# Side-chain substitutions at an antibody interface with an ATP synthase subunit

A protein surface that mixes hydrophobic and charged side chains poses a chemical problem: a binder must cover nonpolar atoms without stranding charges away from water. The target here is an ATP synthase F1 complex delta/epsilon subunit N-terminal domain-containing protein from a Bacteroidales bacterium, and the binder is an antibody Fv.

Target sequence: MSIYVELINPTKIIYKGEVDTIWLPGIVSPFQVLPNHAPLLSVLDKGTIKIKINDQFKNFDIDGGIVEVKNNKLRVLID

Starting design: VH: DVQLQESGPSLVKPSQTLSLTCSVTGDSISLGYWSWIRKFPGNRLEYMGYVDYEGDTNYNPSLKSRISITRDTSKNQYYLDLNSVTTEDTATYYCANLLLTYWGQGTLVTVSA VL: DIVLTQSPATLSVTPGNSVSLSCRASQSISRALHWYQQKSHESPRLLIKYASRRASGIPSRFRGRGRGTRFRLSINSVETEDFGMYFCQQASVLPTTFGGGTKLEIK

Here is the predicted structure of the unmutated complex.
Amino acid sequence: MSIYVELINPTKIIYKGEVDTIWLPGIVSPFQVLPNHAPLLSVLDKGTIKIKINDQFKNFDIDGGIVEVKNNKLRVLID
Amino acid sequence: DVQLQESGPSLVKPSQTLSLTCSVTGDSISLGYWSWIRKFPGNRLEYMGYVDYEGDTNYNPSLKSRISITRDTSKNQYYLDLNSVTTEDTATYYCANLLLTYWGQGTLVTVSA
Amino acid sequence: DIVLTQSPATLSVTPGNSVSLSCRASQSISRALHWYQQKSHESPRLLIKYASRRASGIPSRFRGRGRGTRFRLSINSVETEDFGMYFCQQASVLPTTFGGGTKLEIK
């Protein structure tokens, strides 16, 4: 199972694709999103977004942002 | 650099629809989240809502029955429609990105008979 | 909605002196509070993001602090260009909301 992820800043898409899971630096605490997660809108702190694709990981350092999850799509608007 | 510019009528009659255009240059709107904010006389700011790059919207609940935000990616423009306006909708209207780091210059819309 | 209360409504200061502006949230917003300056006939300008981080190009005399429900913006050695309106914004919960503003004016 996978979830479609897009990481965007104000001007462009930094990453897009199907991933197995993603970890996000929530403003209160870090959290993970798995496929078919319930709808979510949350604020992100400075930290690292971690994406798992098969057996590999990708990291993206961010200064903050907003994450929106719905319809098995996850979008991060990076500050 | 990204630039935003509001355009539309400066005077709208009560009960009509207020319609504004935001023209975006320096980047494509097909990749971002695009907002409308208004500032009332007396300096109160109100976030109105946004449209995302798939055309999905999120509106301030205070406006949800009257507001529509749409876009036209071929023109690199997005739009505000606010239905059934009253004099209380008189404000300066700004377009901006969702994170409010880029703002248009603002356009004053007066609602008057 | 989260209500932001700014105080004072008006703050009179002689250039060269320092001031502190207050913003109080009706519930905890952690550090998700931004400060904007708006001069007459201009768009709002982002000064401070996430309570304490200056935006690009903002002079070091602007400093933010706070967490939870109480936040302050300090301006050390106010310059004539600093007079205008100051707004706080909570970015913790949609819809985002703004404080009522503090007018900084010459004494």
């Amino acid at each position: 199972m996978s979830i479609y992820v897009e990481l965007i800043n104000p001007t462009k898409i930094i990453y897009k694709g199907e991933v197995d899971t993603i970890w996000l630096p929530g403003i209160v605490s870090p959290f993970q999103v798995l496929p078919n997660h319930a709808p979510l809108l949350s604020v992100l702190d400075k930290g690292t977004i971690k994406i798992k694709i098969n057996d590999q990981f990708k990291n993206f350092d961010i200064d903050g942002g907003i994450v929106e999850v719905k319809n098995n799509k996850l979008r991060v608007l990076i500050d | 650099d990204v630039q935003l510019q509001e355009s539309g009528p400066s005077l709208v009659k009560p009960s009509q629809t207020l319609s504004l255009t935001c023209s975006v240059t320096g980047d494509s709107i097909s990749l971002g989240y695009w907002s409308w904010i208004r500032k009332f006389p007396g300096n109160r700011l109100e976030y109105m809502g946004y449209v995302d790059y798939e055309g999905d919207t999120n509106y301030n609940p205070s406006l949800k029955s009257r507001i529509s935000i749409t876009r036209d990616t071929s023109k690199n423009q997005y739009y505000l429609d606010l239905n059934s306006v009253t004099t209380e909708d008189t404000a300066t209207y700004y377009c901006a990105n969702l994170l409010l780091t880029y703002w248009g210059q603002g356009t004053l819309v007066t609602v008057s008979a | 909605d989260i209500v932001l209360t700014q105080s004072p409504a008006t703050l009179s200061v002689t250039p060269g002196n320092s001031v502190s502006l207050s913003c109080r949230a009706s519930q905890s917003i952690s550090r998700a509070l931004h400060w904007y300056q708006q001069k007459s006939h201009e768009s709002p300008r982002l000064l401070i993001k996430y309570a304490s981080r200056r935006a690009s190009g903002i002079p070091s005399r602007f400093r933010g602090r706070g967490r939870g429900t109480r936040f302050r913006l300090s301006i050390n050695s106010v310059e004539t260009e600093d007079f205008g309106m100051y707004f706080c914004q909570q970015a913790s919960v949609l819809p985002t909301t703004f404080g009522g503003g503090t007018k900084l004016e010459i004494k």

The prefixes H: and L: mark the antibody's heavy and light chains, each numbered sequentially, and unprefixed residues belong to the target. All structures and effects on binding come from a prediction model, and none is measured.

## Tryptophan in place of H:Tyr33, phenylalanine in place of H:Leu99

These positions lie in CDR-H1 and CDR-H3. Their original contacts are unknown because the model cannot place the starting antibody reliably.

The design ranks higher and becomes the running best. H:Trp33 rests on Leu77, while H:Phe99 covers Gly65, Ile66, Leu77, Ile78 and Asp79. The larger rings probably anchor the antibody on these largely hydrophobic strands.

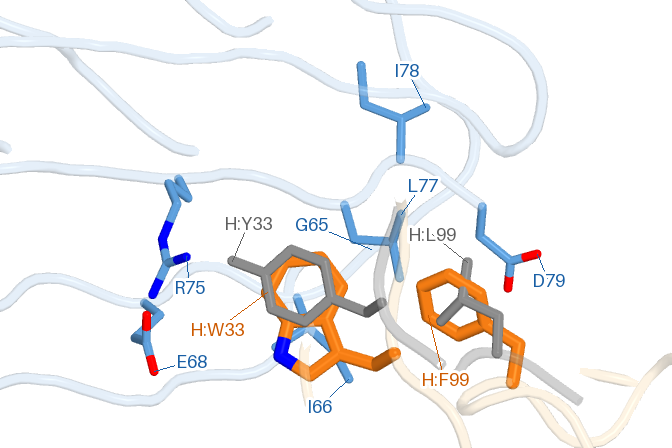
H:Trp33 and H:Phe99 near Ile66, Leu77 and Asp79, with old side chains gray, new ones orange and target residues blue. In every panel, a dashed line is a polar contact in that particular model; the text counts only contacts that most of the models share.

## Threonine in place of H:Asp52, histidine in place of H:Tyr53

In CDR-H2, H:Asp52 forms a salt bridge with Arg75, and H:Tyr53 hydrogen-bonds to Glu6 while lying against Ile8 and Arg75.

Predicted affinity is higher, and both substitutions are kept. Histidine preserves the tyrosine's contacts, whereas threonine makes no lasting contact. H:Trp33 now reaches Ile66, so improved seating may outweigh the lost salt bridge.

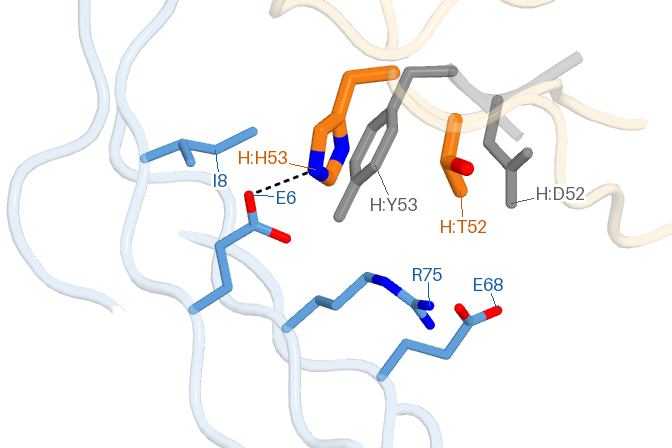
H:His53 and H:Thr52 with Glu6, Ile8, Glu68 and Arg75.

## Asparagine in place of H:Asp56, arginine in place of L:Ser30

H:Asp56 in CDR-H2 pairs with Arg75 but lies near the like-charged Glu68. L:Ser30 in CDR-L1 hydrogen-bonds to the Ile27 backbone.

The ranking hardly moves, and the running best stands. Arginine keeps the backbone bond. Asparagine gives up both an attraction and a repulsion, which may cancel.

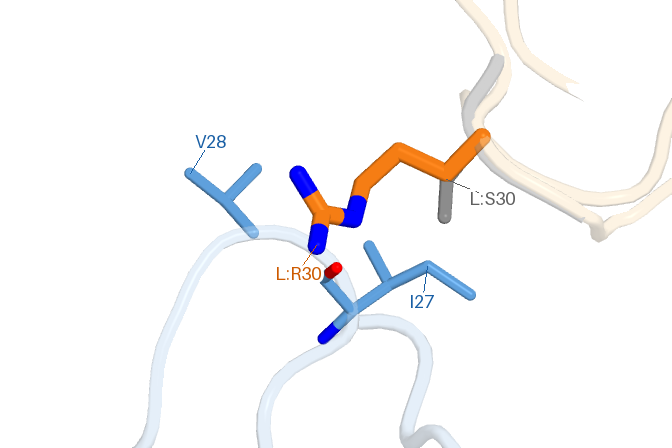
L:Arg30 near Ile27 and Val28, with the old binder superimposed on the new pose.

## Lysine in place of H:Phe99, valine in place of L:Ala32

H:Phe99 spans the patch around Ile66 and Leu77, and L:Ala32 in CDR-L1 touches Ile27.

The modelled interaction gets weaker. Valine adds contact with Val43. Lysine keeps Ile66 and pairs with Asp79 but leaves the rest of the patch, suggesting that an ion pair is poor compensation for the ring's coverage.

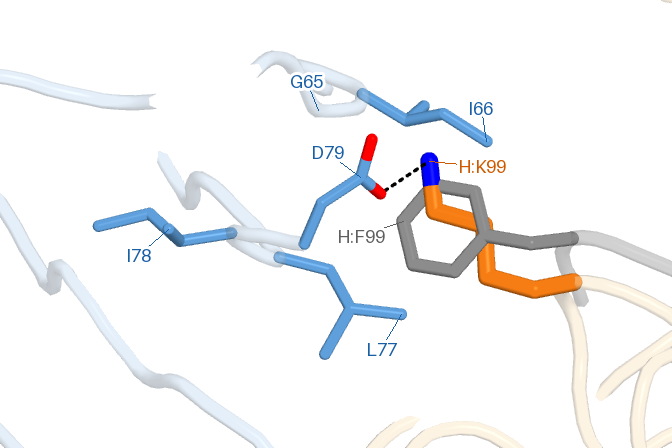
H:Lys99 with Gly65, Ile66, Leu77, Ile78 and Asp79.

## Phenylalanine in place of H:Leu31, isoleucine in place of H:Phe99

H:Leu31 in CDR-H1 lies against Lys12 and Ile13, while H:Phe99 holds its hydrophobic patch.

This design is much less likely to bind, by the model. H:Phe31 adds Thr11, but H:Ile99 only grazes Asp79, and H:Trp33 loses Ile66. Hydrophobicity alone seems insufficient at H:99, where a branched chain lacks the ring's reach.

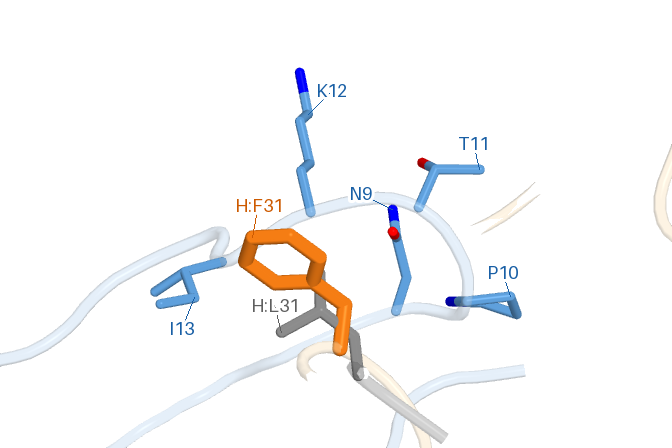
H:Phe31 beside the target segment from Asn9 to Ile13.

## Tyrosine in place of H:Trp33, leucine in place of H:Phe99

Both existing rings contact Ile66 and Leu77, and these substitutions restore the starting residues.

The design ranks far lower. Tyrosine hydrogen-bonds to Glu68 and keeps Leu77 but releases Ile66, while leucine retains only Ile66 and Asp79. Reduced nonpolar coverage is the likely cost.

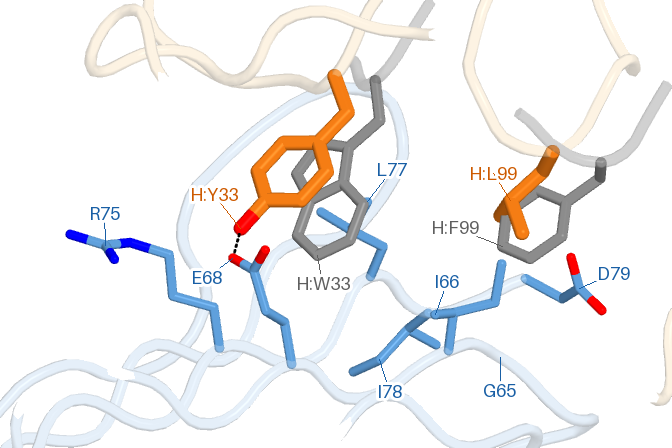
H:Tyr33 and H:Leu99 near Ile66, Glu68, Leu77 and Asp79.

## Histidine in place of H:Leu98, phenylalanine in place of L:Ser30

H:Leu98 in CDR-H3 sits on Ile66 and Leu77, and L:Ser30 bonds to the Ile27 backbone.

Predicted affinity is about the same, so neither substitution is kept. Histidine touches the same residues as leucine, and phenylalanine trades the hydrogen bond for packing against Ile27 and Val28. Both positions appear tolerant, although opposing effects could cancel.

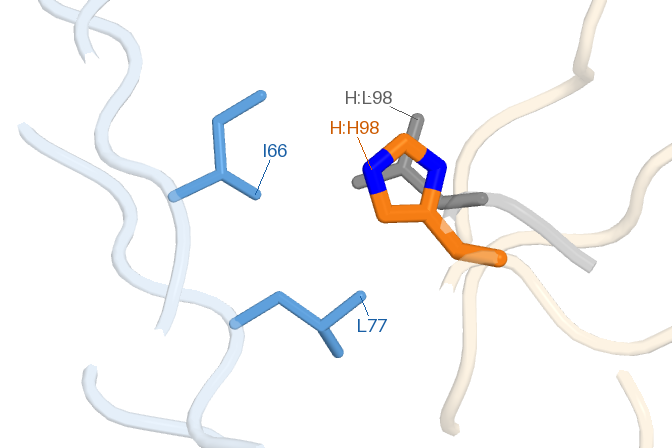
H:His98 against Ile66 and Leu77.

## Asparagine in place of H:Gly32, valine in place of H:Glu54

H:Gly32 in CDR-H1 has no stable contact. H:Glu54 in CDR-H2 pairs with Arg75 but sits close to Glu6.

The result is expected to be a much stronger binder and becomes the running best. Asparagine meets Pro10, and valine lies against Arg75. The added packing and the relief of repulsion from Glu6 may both contribute.

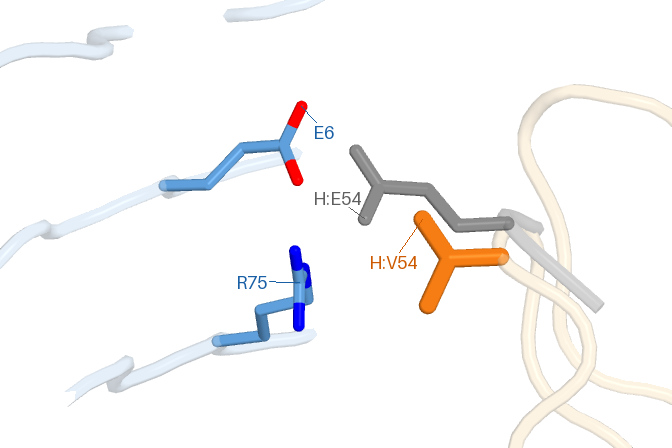
H:Val54 with Glu6 and Arg75.

## Phenylalanine in place of H:Trp33, arginine in place of L:Tyr50

H:Trp33 contacts Ile66 and Leu77. L:Tyr50 in CDR-L2 only brushes Leu44, Asp63, Gly64, Gly65 and Asp79.

Predicted affinity is far lower. Arginine forms salt bridges with Asp45 and Asp79, but phenylalanine loses Ile66, and the contacts of H:Asn32 with Pro10 and H:Val54 with Arg75 disappear. The new ion pairs seemingly cannot offset the disturbed heavy-chain packing.

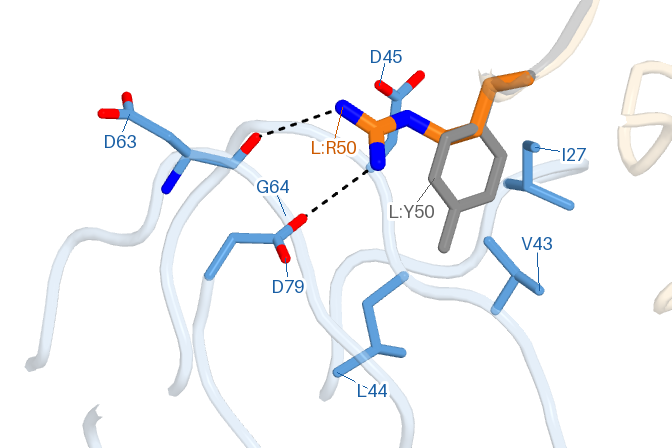
L:Arg50 near Ile27, Val43, Asp45, Asp63 and Asp79, with the old binder superimposed on the new pose.

## Threonine in place of H:Asn32, proline in place of L:Ser92

H:Asn32 rests on Pro10, while L:Ser92 in CDR-L3 skims Ile27 and Val43.

The design ranks lower. Threonine makes only glancing contact with Ile8, Pro10 and Leu77, proline scarcely reaches Val43, and L:Ala32 leaves Ile27. Looser packing by both chains may be responsible.

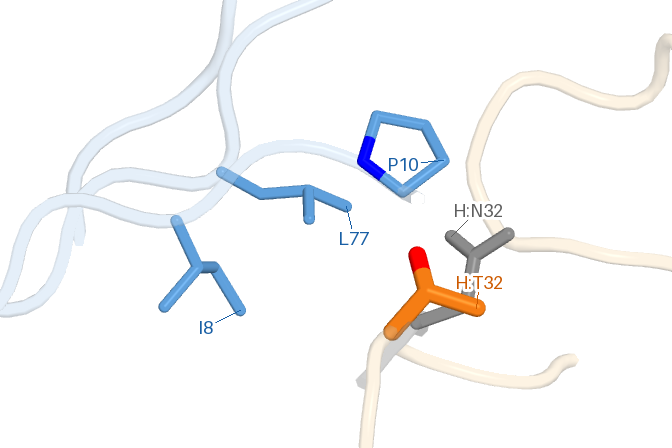
H:Thr32 near Ile8, Pro10 and Leu77.

## Aspartate in place of H:Thr52, leucine in place of L:Ser92

Both existing residues make only faint contact, H:Thr52 with Glu68 and L:Ser92 with Ile27 and Val43.

The modelled interaction gets stronger, and this design becomes the running best. Leucine stays peripheral, and aspartate lies against Glu68 despite their like charges, so their own contacts explain little. The gain may be indirect, since H:Trp33 now touches Glu68 and H:Tyr50 hydrogen-bonds to it.

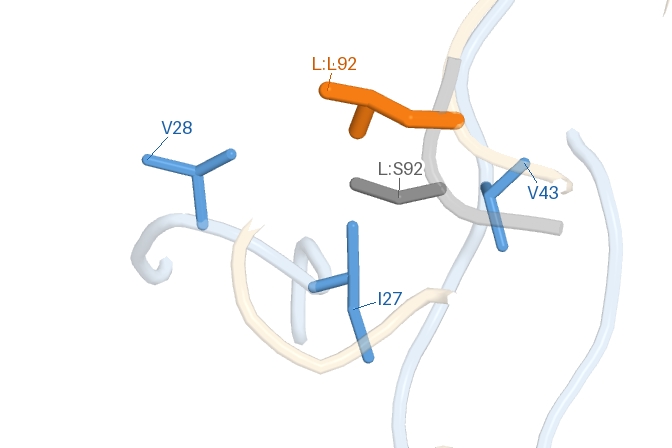
L:Leu92 near Ile27, Val28 and Val43.

## Tyrosine in place of H:Trp33, leucine in place of H:Phe99, in a new background

H:Trp33 now covers Ile66, Glu68 and Leu77, and H:Phe99 retains its patch.

By the model, binding becomes much less likely. Tyrosine again bonds to Glu68 and releases Ile66, and leucine again keeps only Ile66 and Asp79. New polar contacts appear elsewhere, but apparently cannot replace the larger rings.

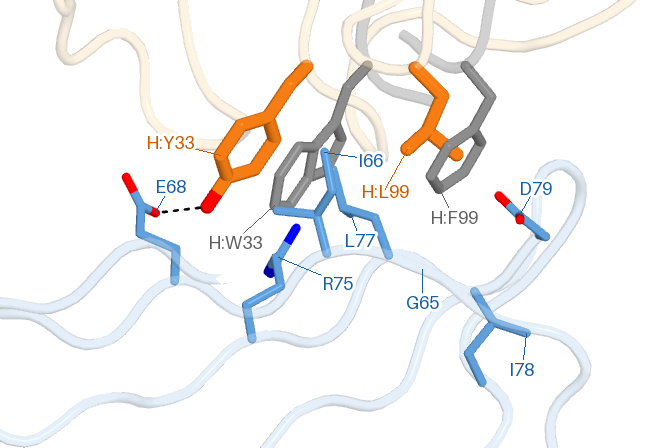
H:Tyr33 and H:Leu99 with Ile66, Glu68, Arg75, Leu77 and Asp79.

## Leucine in place of H:Asn32, aspartate in place of H:Tyr50, glutamine in place of L:Tyr50

H:Asn32 touches Pro10, and H:Tyr50 in CDR-H2 bonds to Glu68. L:Tyr50 contacts Ile27 and bonds to the Leu44 backbone.

The design ranks far lower. Leucine keeps Pro10 and glutamine keeps Ile27, but aspartate disengages, and H:Trp33 loses Ile66. Exchanging Glu68's hydrogen-bond donor for another acid is a plausible cause, though it is not tested alone.

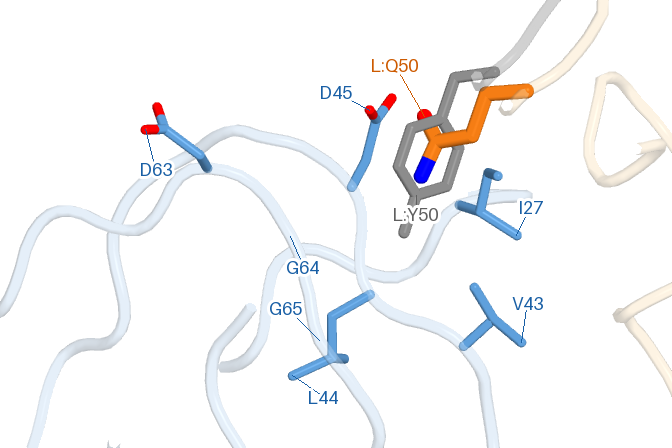
L:Gln50 near Ile27, Val43, Leu44 and Asp63.

## Proline in place of H:Leu31, tyrosine in place of H:Trp33

H:Leu31 lies along Pro10, Lys12 and Ile13, and H:Trp33 along Ile66, Glu68 and Leu77.

A much weaker binder is expected. Proline shifts to Ile8, Thr11 and Lys12, tyrosine keeps only Leu77, and H:Tyr50 loses its bond to Glu68. The smaller ring probably costs packing, and proline may also distort CDR-H1.

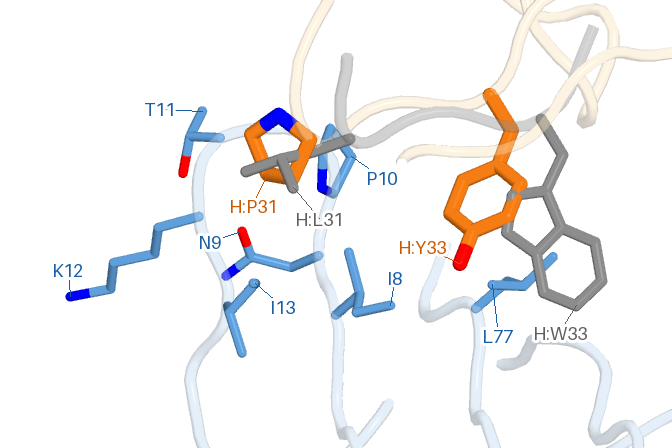
H:Pro31 and H:Tyr33 with Leu77 and the segment from Ile8 to Ile13.

## Asparagine in place of H:Asp27, methionine in place of H:Leu31, isoleucine in place of L:Tyr50

H:Asp27 in CDR-H1 grazes Pro10 and Thr11, and H:Leu31 contacts Pro10, Lys12 and Ile13. L:Tyr50 touches Ile27 and bonds to the Leu44 backbone.

Predicted affinity is higher, and all three substitutions enter the running best. Asparagine hydrogen-bonds to the Pro10 backbone, methionine preserves leucine's contacts, and isoleucine keeps Ile27. H:Tyr50 also gains Leu41, and H:Asp52 pairs with Arg75, so the benefit may be distributed.

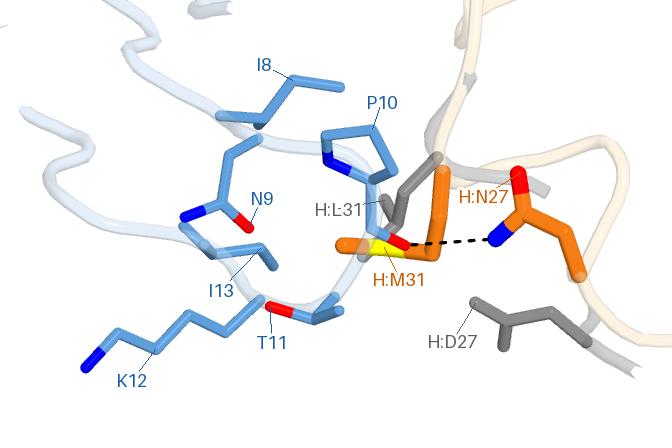
H:Asn27 and H:Met31 beside the segment from Ile8 to Ile13.

## Glycine in place of H:Asn27, leucine in place of H:Asp56

H:Asn27 bonds to the Pro10 backbone, while H:Asp56 touches Lys70 and pairs with Arg75.

The ranking is essentially unchanged, and the running best stands. Glycine makes no persistent contact, leucine merely brushes Arg75, and H:Asp52 also loses its salt bridge. These polar contacts may be worth little more than the water they displace.

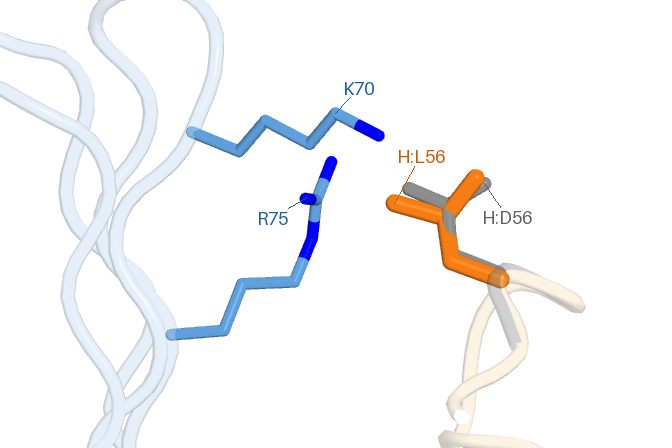
H:Leu56 near Lys70 and Arg75.

## What this target wants from a binder

The best design overall is the one that introduces H:Asn27, H:Met31 and L:Ile50. It ranks far higher than the start, and its interface is confidently predicted.

Final design: VH: DVQLQESGPSLVKPSQTLSLTCSVTGNSISMNWWSWIRKFPGNRLEYMGYVDHVGDTNYNPSLKSRISITRDTSKNQYYLDLNSVTTEDTATYYCANLFLTYWGQGTLVTVSA VL: DIVLTQSPATLSVTPGNSVSLSCRASQSISRALHWYQQKSHESPRLLIKIASRRASGIPSRFRGRGRGTRFRLSINSVETEDFGMYFCQQALVLPTTFGGGTKLEIK

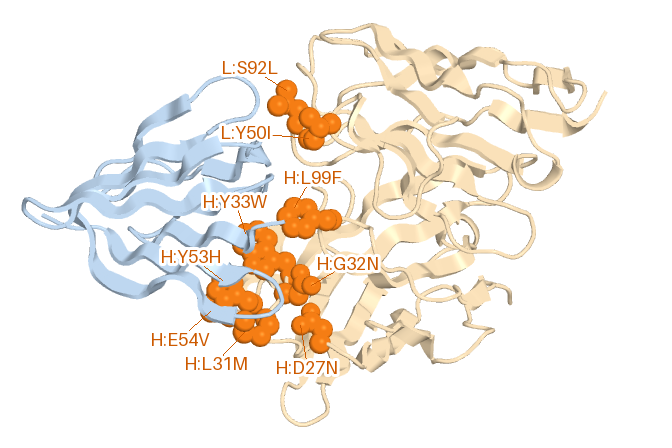
The final complex, with the target pale blue, the binder pale orange and side chains that differ from the start as orange spheres.

The predictions favor large aromatic side chains over Ile66 and Leu77, specifically H:Trp33 and H:Phe99, with H:Leu98 alongside. Every design that replaces either ring ranks lower, although each carries another substitution too.

Around this core, they favor a flexible hydrophobic residue at H:31 and asparagine at H:32 near Pro10, a donor such as H:Tyr50 for Glu68, histidine at H:53 for Glu6, and a small uncharged residue at H:54 against Arg75. The light chain adds nonpolar contacts with Ile27 and Leu41 and salt bridges with Asp45 and Asp79, while H:27, H:56 and L:30 appear tolerant.

The predictions argue against shrinking the central rings, placing an acid at H:50 or H:54, and giving up hydrophobic coverage to gain salt bridges.